# Varying a helical minibinder against a YHS domain protein

Target, a YHS domain protein from Pseudovibrio (possibly a single domain of it): MCIAFFLGLTVPAGADIRYEYALGGFDSVAFQVDHRPRVGDETYQVDWGGRLWLFANRGNMAAFKQAPEVYAPQFTGCDPYALAQGVKAQGLPRAFAVHDDRLYLFSLRANRFLFLAAPEEIIGLAHENAEKVDCDRFR

Starting binder, 93 residues: QKKIKKKLKKLKRKIKKLRRLIKEMREEMREAEEPAKNNKNNPNNKDESEELKRELKEYKEAFKKLLEIFAKLIKEQKEAKKELKDKRDKEKQ

Co-folded model of the target and the binder:
């Protein structure tokens, strides 16, 4: 038992989080087309941006291949509300918003509400701070 | 008049969106409080109770900010309505 857990590569701690994949193995396209987080399938993979991206189906994989910057989370997955305040915080797949056809992730569910209250202002401030803060991608 | 009417239309949409966000957030806070109360009554889950308390505190702080934004928008709407009325009254002279 201890040897299996020590290897770490085969069993993620969370039931639906797979740390070896971009976005924990969640399908980045599904947020826009299905309006909910969906777990990707290992049979539908794209190597992009130095990470492996998983998709729930071939169609979502094809969409990502054609426009990865559109479907990948903005700010490399950093919480834009936190980033607007100069704070690096990793966004979570289950705390998300799609705004102007772009995906944003939040480290706190409460930040999603504050973002949606003034999204253009928050996005602008987040861009100003993005060069100062190295956001952690899910790795 | 046209510029003010455009501003009022934009404010009306923002206020409607914020009302919906406030309602949603209030419901999420209520749902978070129920598990926090249940975990608080479970003596074996002290660390989970502390984490839920921190999350709830962050929710309450964010909710207060959301209400402040809403109050600002309501004030802006009242001022824009008054400005429009004043311009209409002036043009009737």
């Amino acid at each position: 038992m201890c040897i299996a857990f020590f290897l770490g590569l085969t069993v993620p701690a969370g039931a639906d989080i797979r740390y070896e994949y971009a976005l924990g193995g969640f399908d980045s396209v599904a947020f826009q087309v299905d309006h909910r987080p969906r777990v990707g399938d290992e049979t539908y993979q794209v190597d992009w941006g130095g990470r492996l991206w998983l998709f729930a189906n071939r169609g979502n994989m094809a969409a990502f291949k054609q426009a990865p910057e559109v479907y990948a989370p903005q700010f490399t997955g950093c919480d834009p509300y936190a980033l607007a305040q100069g704070v690096k915080a990793q966004g979570l797949p289950r705390a998300f918003a799609v705004h102007d056809d772009r995906l944003y992730l939040f480290s706190l569910r409460a930040n999603r509400f504050l973002f949606l209250a003034a999204p253009e202002e928050i996005i602008g401030l987040a861009h100003e701070n993005a060069e100062k803060v190295d956001c952690d991608r899910f790795r | 008049q046209k510029k003010i009417k455009k501003k009022l239309k934009k404010l009306k949409r923002k206020i409607k969106k914020l009302r919906r966000l406030i309602k949603e957030m209030r419901e999420e806070m209520r749902e978070a409080e129920e598990p926090a109360k249940n975990n608080k009554n479970n003596p074996n889950n002290k660390d989970e109770s502390e984490e839920l308390k921190r999350e709830l505190k962050e929710y309450k702080e964010a909710f207060k900010k959301l209400l402040e934004i809403f109050a600002k928008l309501i004030k802006e709407q009242k001022e824009a309505k008054k400005e429009l009325k004043d311009k209409r009254d002036k043009e009737k002279q």

The binder lays two helices against a mostly helical patch of the target. Helix 1 covers target A110, F113, L116 and A117, while helix 2 meets target Y81, R109, A110, L114 and the loop residue L108. All structures and binding outcomes here are computed, not measured. Each variant changes the binder and is compared with the parent, the best design so far.

## 1. L18Y/K65E

Binder L18 rests on target A117, and binder K65 lies against target L114 while hydrogen-bonding to Y81. Checked in silico, the pair looks like a large downgrade. Y18 still meets A117, but E65 only grazes its neighbors and the binder shifts. Added bulk or reversed charge could be responsible.

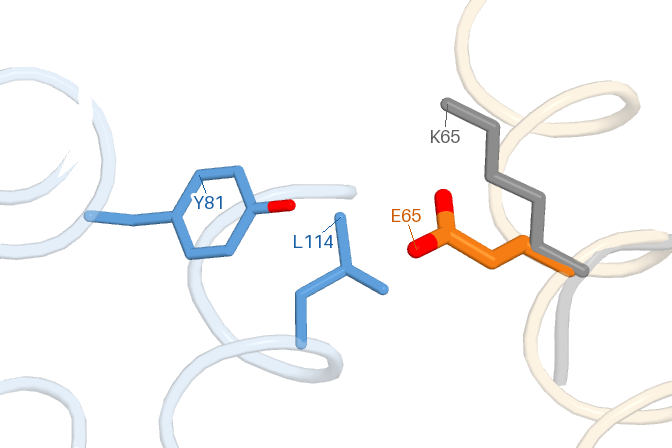
K65E near target Y81 and L114, with the old side chain overlaid in gray, the new one in orange and target residues in blue. Throughout, dashed lines are the polar contacts of just the one model drawn; the discussion ignores those that don't recur across predictions.

## 2. Y59V

Binder Y59 lies across target R109 and A110. With valine here, predicted binding gets much worse. V59 hardly reaches A110 and loses R109, suggesting that the ring provides coverage a short side chain cannot.

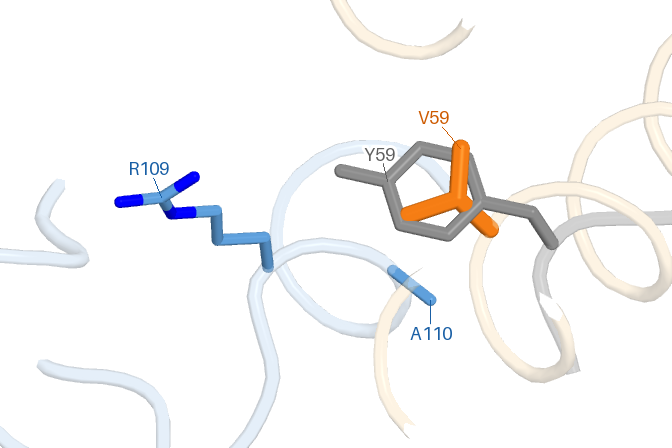
Y59V beside target R109 and A110.

## 3. K65R

Binder K65, on helix 2, touches target Y81 and L114. Arginine appears inconsequential for predicted binding, so the parent stays. R65 keeps the L114 contact without the Y81 hydrogen bond. That bond may be dispensable when a long, positive side chain remains.

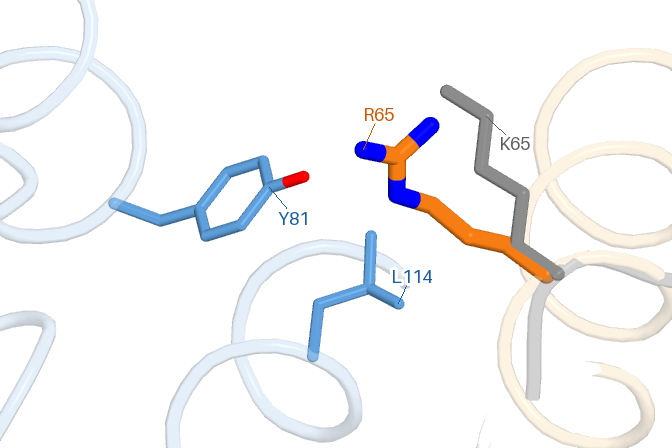
K65R overlaid near target Y81 and L114.

## 4. A62Y

Binder A62 sits against target L114. In silico, tyrosine looks like a major step down. Y62 touches target A110, N111 and L114 and hydrogen-bonds to N111. These extra contacts do not explain the loss, though a large ring may be hard to fit where a methyl group sat.

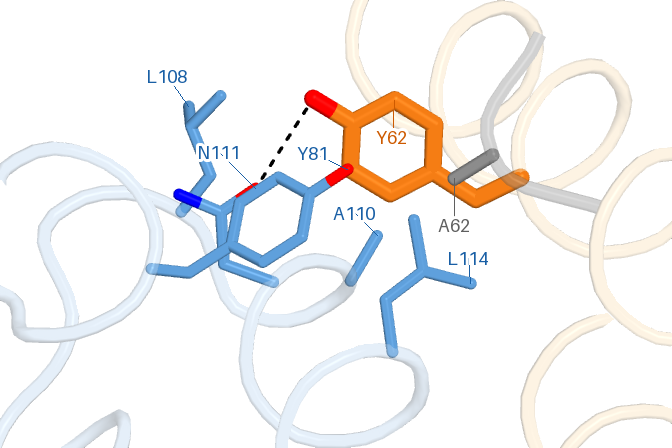
A62Y among target Y81, L108, A110, N111 and L114.

## 5. L21V/Y59E

Binder L21 covers target L116 and A117, and binder Y59 covers R109 and A110. When both change, modelled binding gets worse. V21 trades A117 for F113, E59 keeps only A110, and binder K17 loses its hydrogen bond to the target L116 backbone. Both changes remove nonpolar surface, and either could matter.

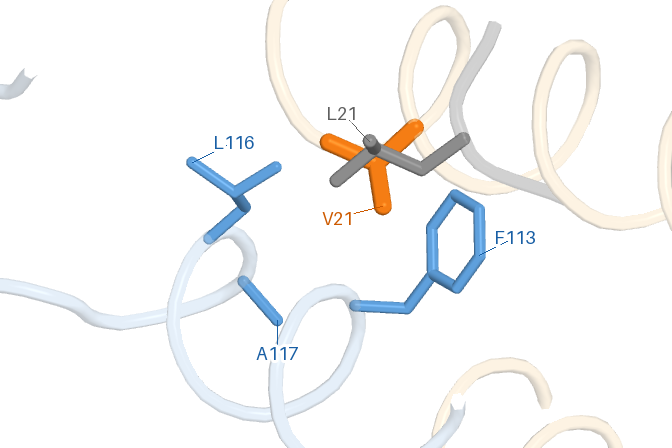
L21V beside target F113, L116 and A117.

## 6. E58D/L66A

On helix 2, E58 leans on target L108, and L66 brushes target F113, L114 and A117. The pair appears strongly detrimental to predicted binding. D58 only skims A110, A66 has no lasting contact, and the binder shifts. L66 might help brace the helices, but neither change is tested alone.

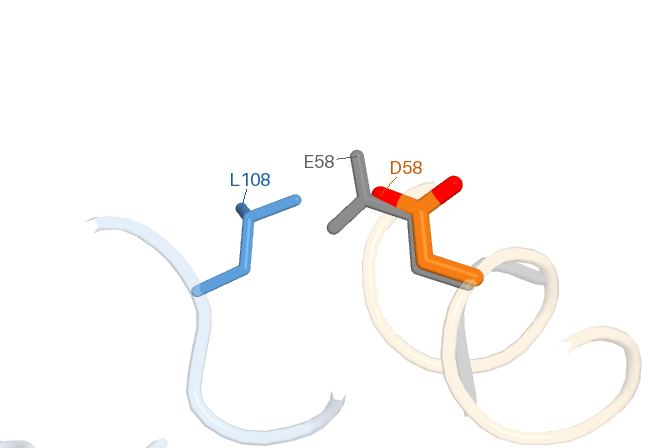
E58D overlaid near target L108.

## 7. L21A

Binder L21 fills the space over target L116 and A117. Checked computationally, alanine looks like a severe downgrade. A21 just grazes F113, the binder moves, and its K17 hydrogen bond disappears. The leucine probably seats helix 1 on this hydrophobic patch.

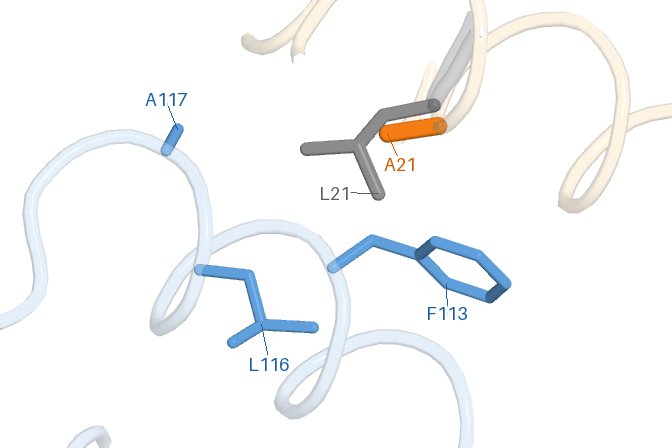
L21A beside target F113, L116 and A117.

## 8. L21F

The same leucine over target L116 and A117 now becomes aromatic. Predicted binding gets worse. F21 meets F113 and L116, and the binder shifts, picking up target F6 but losing the contact between its E58 and target L108. Shape seems to matter here as well as hydrophobicity.

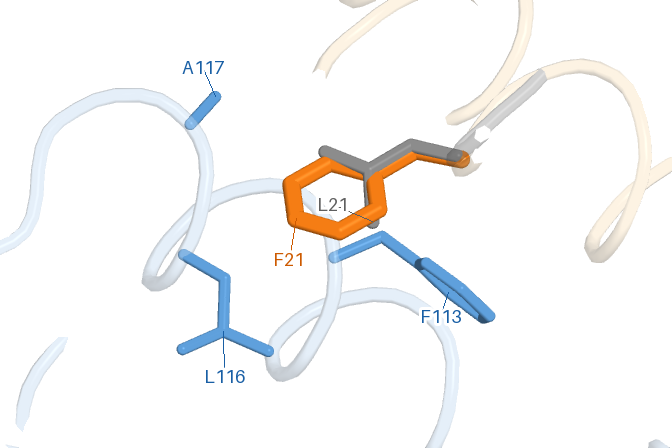
L21F overlaid near target F113, L116 and A117.

## 9. L18I

Binder L18, on helix 1, touches target A117. Isoleucine appears beneficial to predicted binding, and this variant becomes the parent. I18 touches the same residue, so the contacts offer no clear explanation. Its different branching may fit the small alanine more closely.

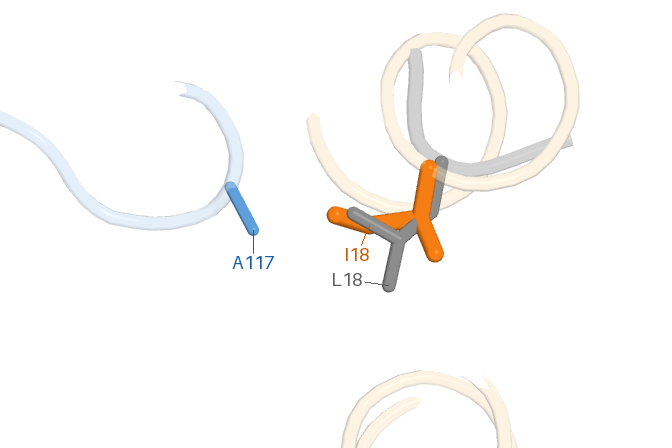
L18I overlaid beside target A117.

## 10. E28R/Y59R

In this parent, binder E28 forms a salt bridge with target R112 and rests on F113, while binder Y59 covers R109 and A110. In silico, the two arginines look like a large downgrade. Neither holds a stable contact, and the binder sits differently on the target. Repulsion from R109 and R112 is plausible, though the two changes cannot be separated.

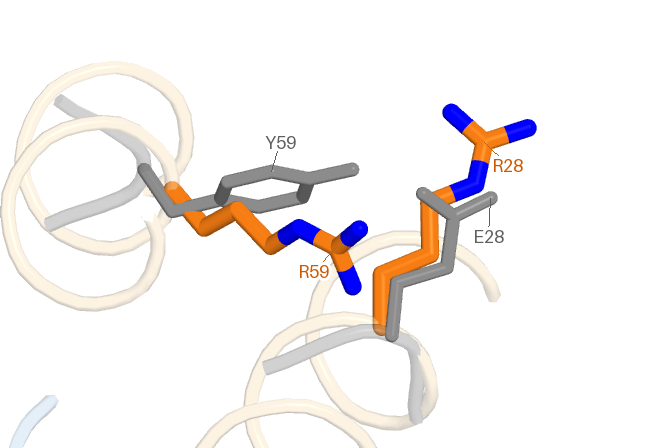
Y59R and E28R in overlay, with no target residue near enough to draw.

## 11. K65L

Binder K65 now contacts only target L114. With leucine here, computed binding gets worse. L65 keeps that contact, so the loss may reflect the missing charge or reach, both of which arginine preserves.

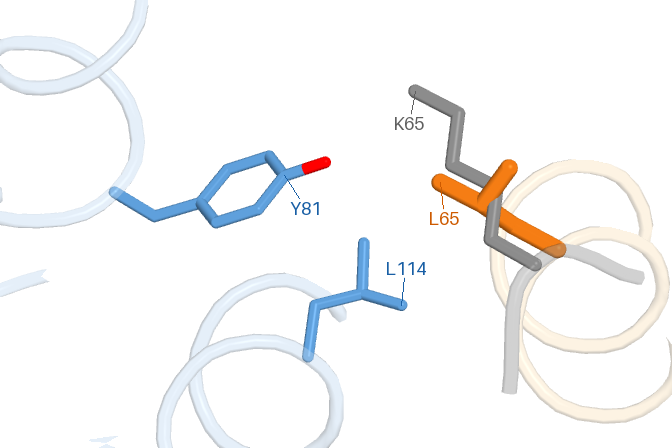
K65L near target Y81 and L114.

## 12. M25F

Binder M25, on helix 1, lies between target A110 and F113. Phenylalanine appears highly detrimental to predicted binding. F25 touches both, leaving the cause unclear. A flexible methionine may settle into this space more easily than a rigid ring.

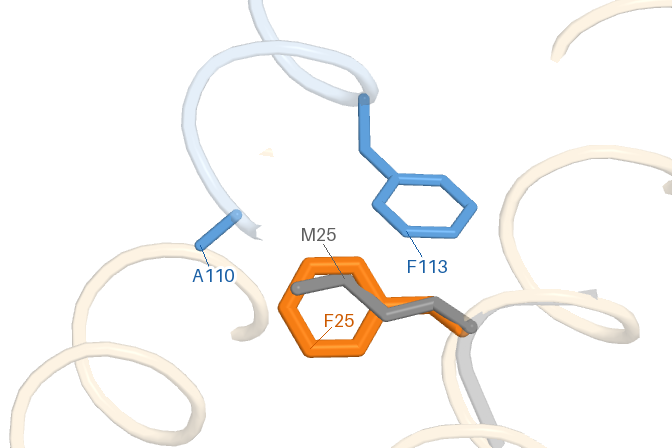
M25F beside target A110 and F113.

## 13. L21F/L52K

Binder L21 covers target L116 and A117, and binder L52 touches L9 in a target loop. Checked in silico, the combination looks like a downgrade. F21 keeps both partners and adds F113, while K52 lets go of L9. L21F alone also set back the earlier parent, so the effect of L52K is uncertain.

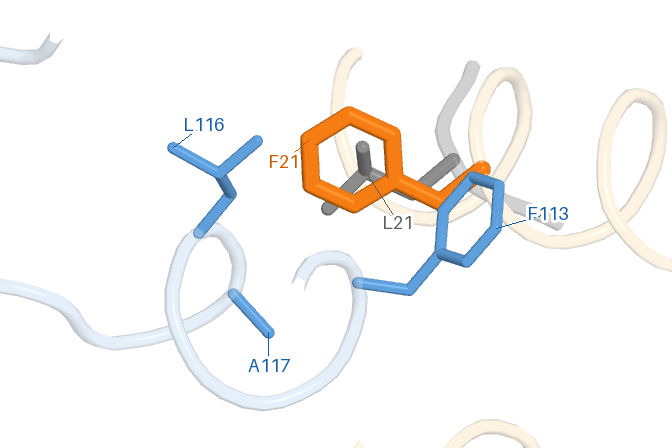
L21F beside target F113, L116 and A117.

## 14. E34K

Binder E34, on helix 1, has no lasting contact with the target. After the charge reversal, predicted binding stays about where it was, and the parent is kept. K34 is just as detached, which probably explains the tolerance.

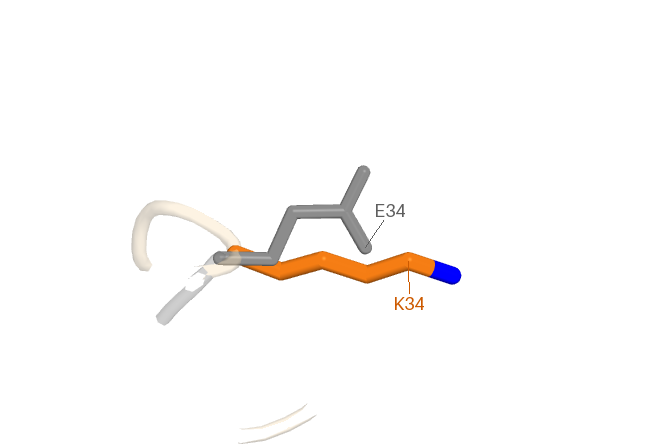
E34K in overlay, with no target residue near enough to draw.

## 15. P35A/E58D

Binder P35, on helix 1, brushes target F6, and binder E58 leans on target L108. The pair appears beneficial to modelled binding and joins L18I in the new parent. A35 skims target T10, and D58 retains L108. Removing proline may steady the helix, or the shorter acid may fit better, but neither is isolated. The result suggests that L66A contributed to the loss in variant 6, although that parent differed.

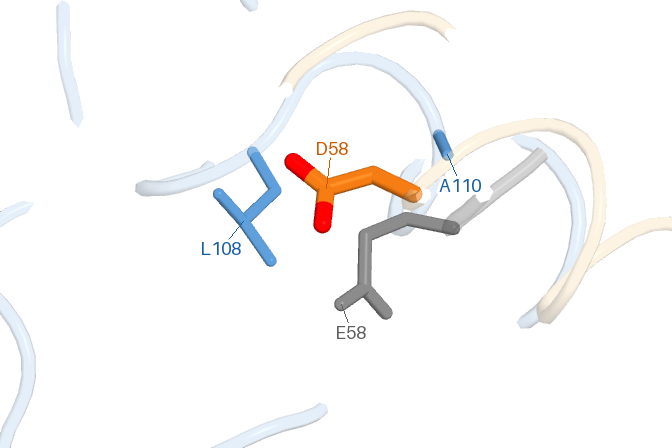
E58D beside target L108 and A110.

## 16. K65Y

Binder K65 still lies against target L114. In silico, tyrosine looks like a step down. Y65 keeps L114, but the binder shifts and its A62 loses a contact with target A110. As with leucine, an uncharged replacement seems less suitable than a long, basic one.

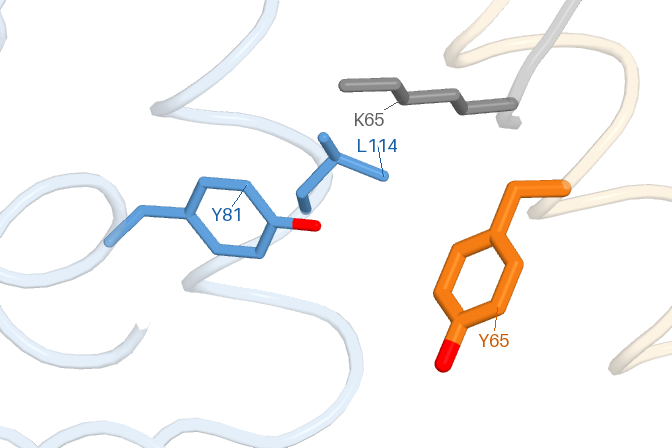
K65Y near target Y81 and L114.

## 17. K17V/A32L

On helix 1, K17 hydrogen-bonds to the backbone of target L116, and A32 grazes target L9. With both changed, predicted binding stays roughly level, so the parent stands. V17 only brushes L116, and L32 has no stable contact. Binder Y59 gains target F113 as binder A62 loses A110. The hydrogen bond may be expendable, or its loss may be offset.

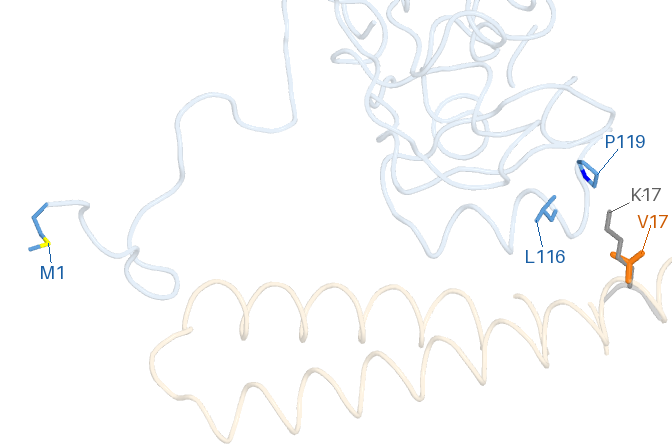
K17V near target M1, L116 and P119.

## The resulting design

The best design carries L18I/P35A/E58D. Its interface is confidently modelled, and its predicted binding is far better than the starting binder's.

Final sequence: QKKIKKKLKKLKRKIKKIRRLIKEMREEMREAEEAAKNNKNNPNNKDESEELKRELKDYKEAFKKLLEIFAKLIKEQKEAKKELKDKRDKEKQ

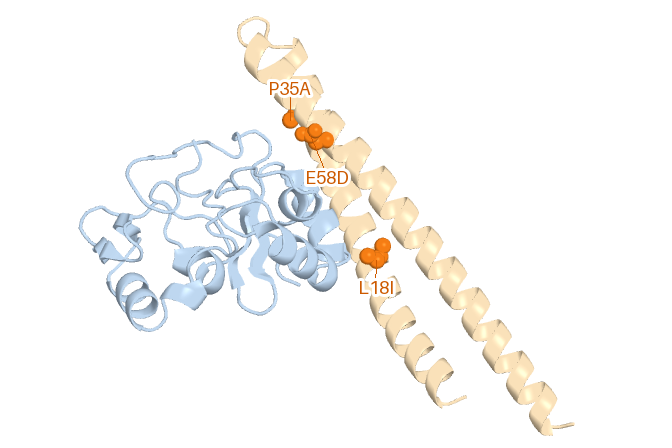
The whole final complex, with the target in pale blue, the binder in pale orange and the side chains that differ from the start as orange spheres.

## What the target wants

The predictions favor closely fitted nonpolar side chains on binder helix 1: I18 on target A117, L21 across F113, L116 and A117, and M25 on A110 and F113. On helix 2, they favor the ring of Y59 over target R109 and A110, a small A62 against A110 and L114, and lysine or arginine at binder position 65 beside L114.

Acidic residues complete the modelled interface. Binder E28 and E55 pair with target R112 and R109 respectively, though E55 is untested. Binder D58 rests on target L108, and its gain is seen only together with A35. Binder position 34 tolerates either charge.

The predictions disfavor shrinking binder L21 or Y59, putting aromatic rings at binder positions 21, 25, 62 or 65, and replacing K65 with leucine. They also argue against placing arginines at both 28 and 59, facing the target's own. On this surface, fit appears to matter more than added contacts.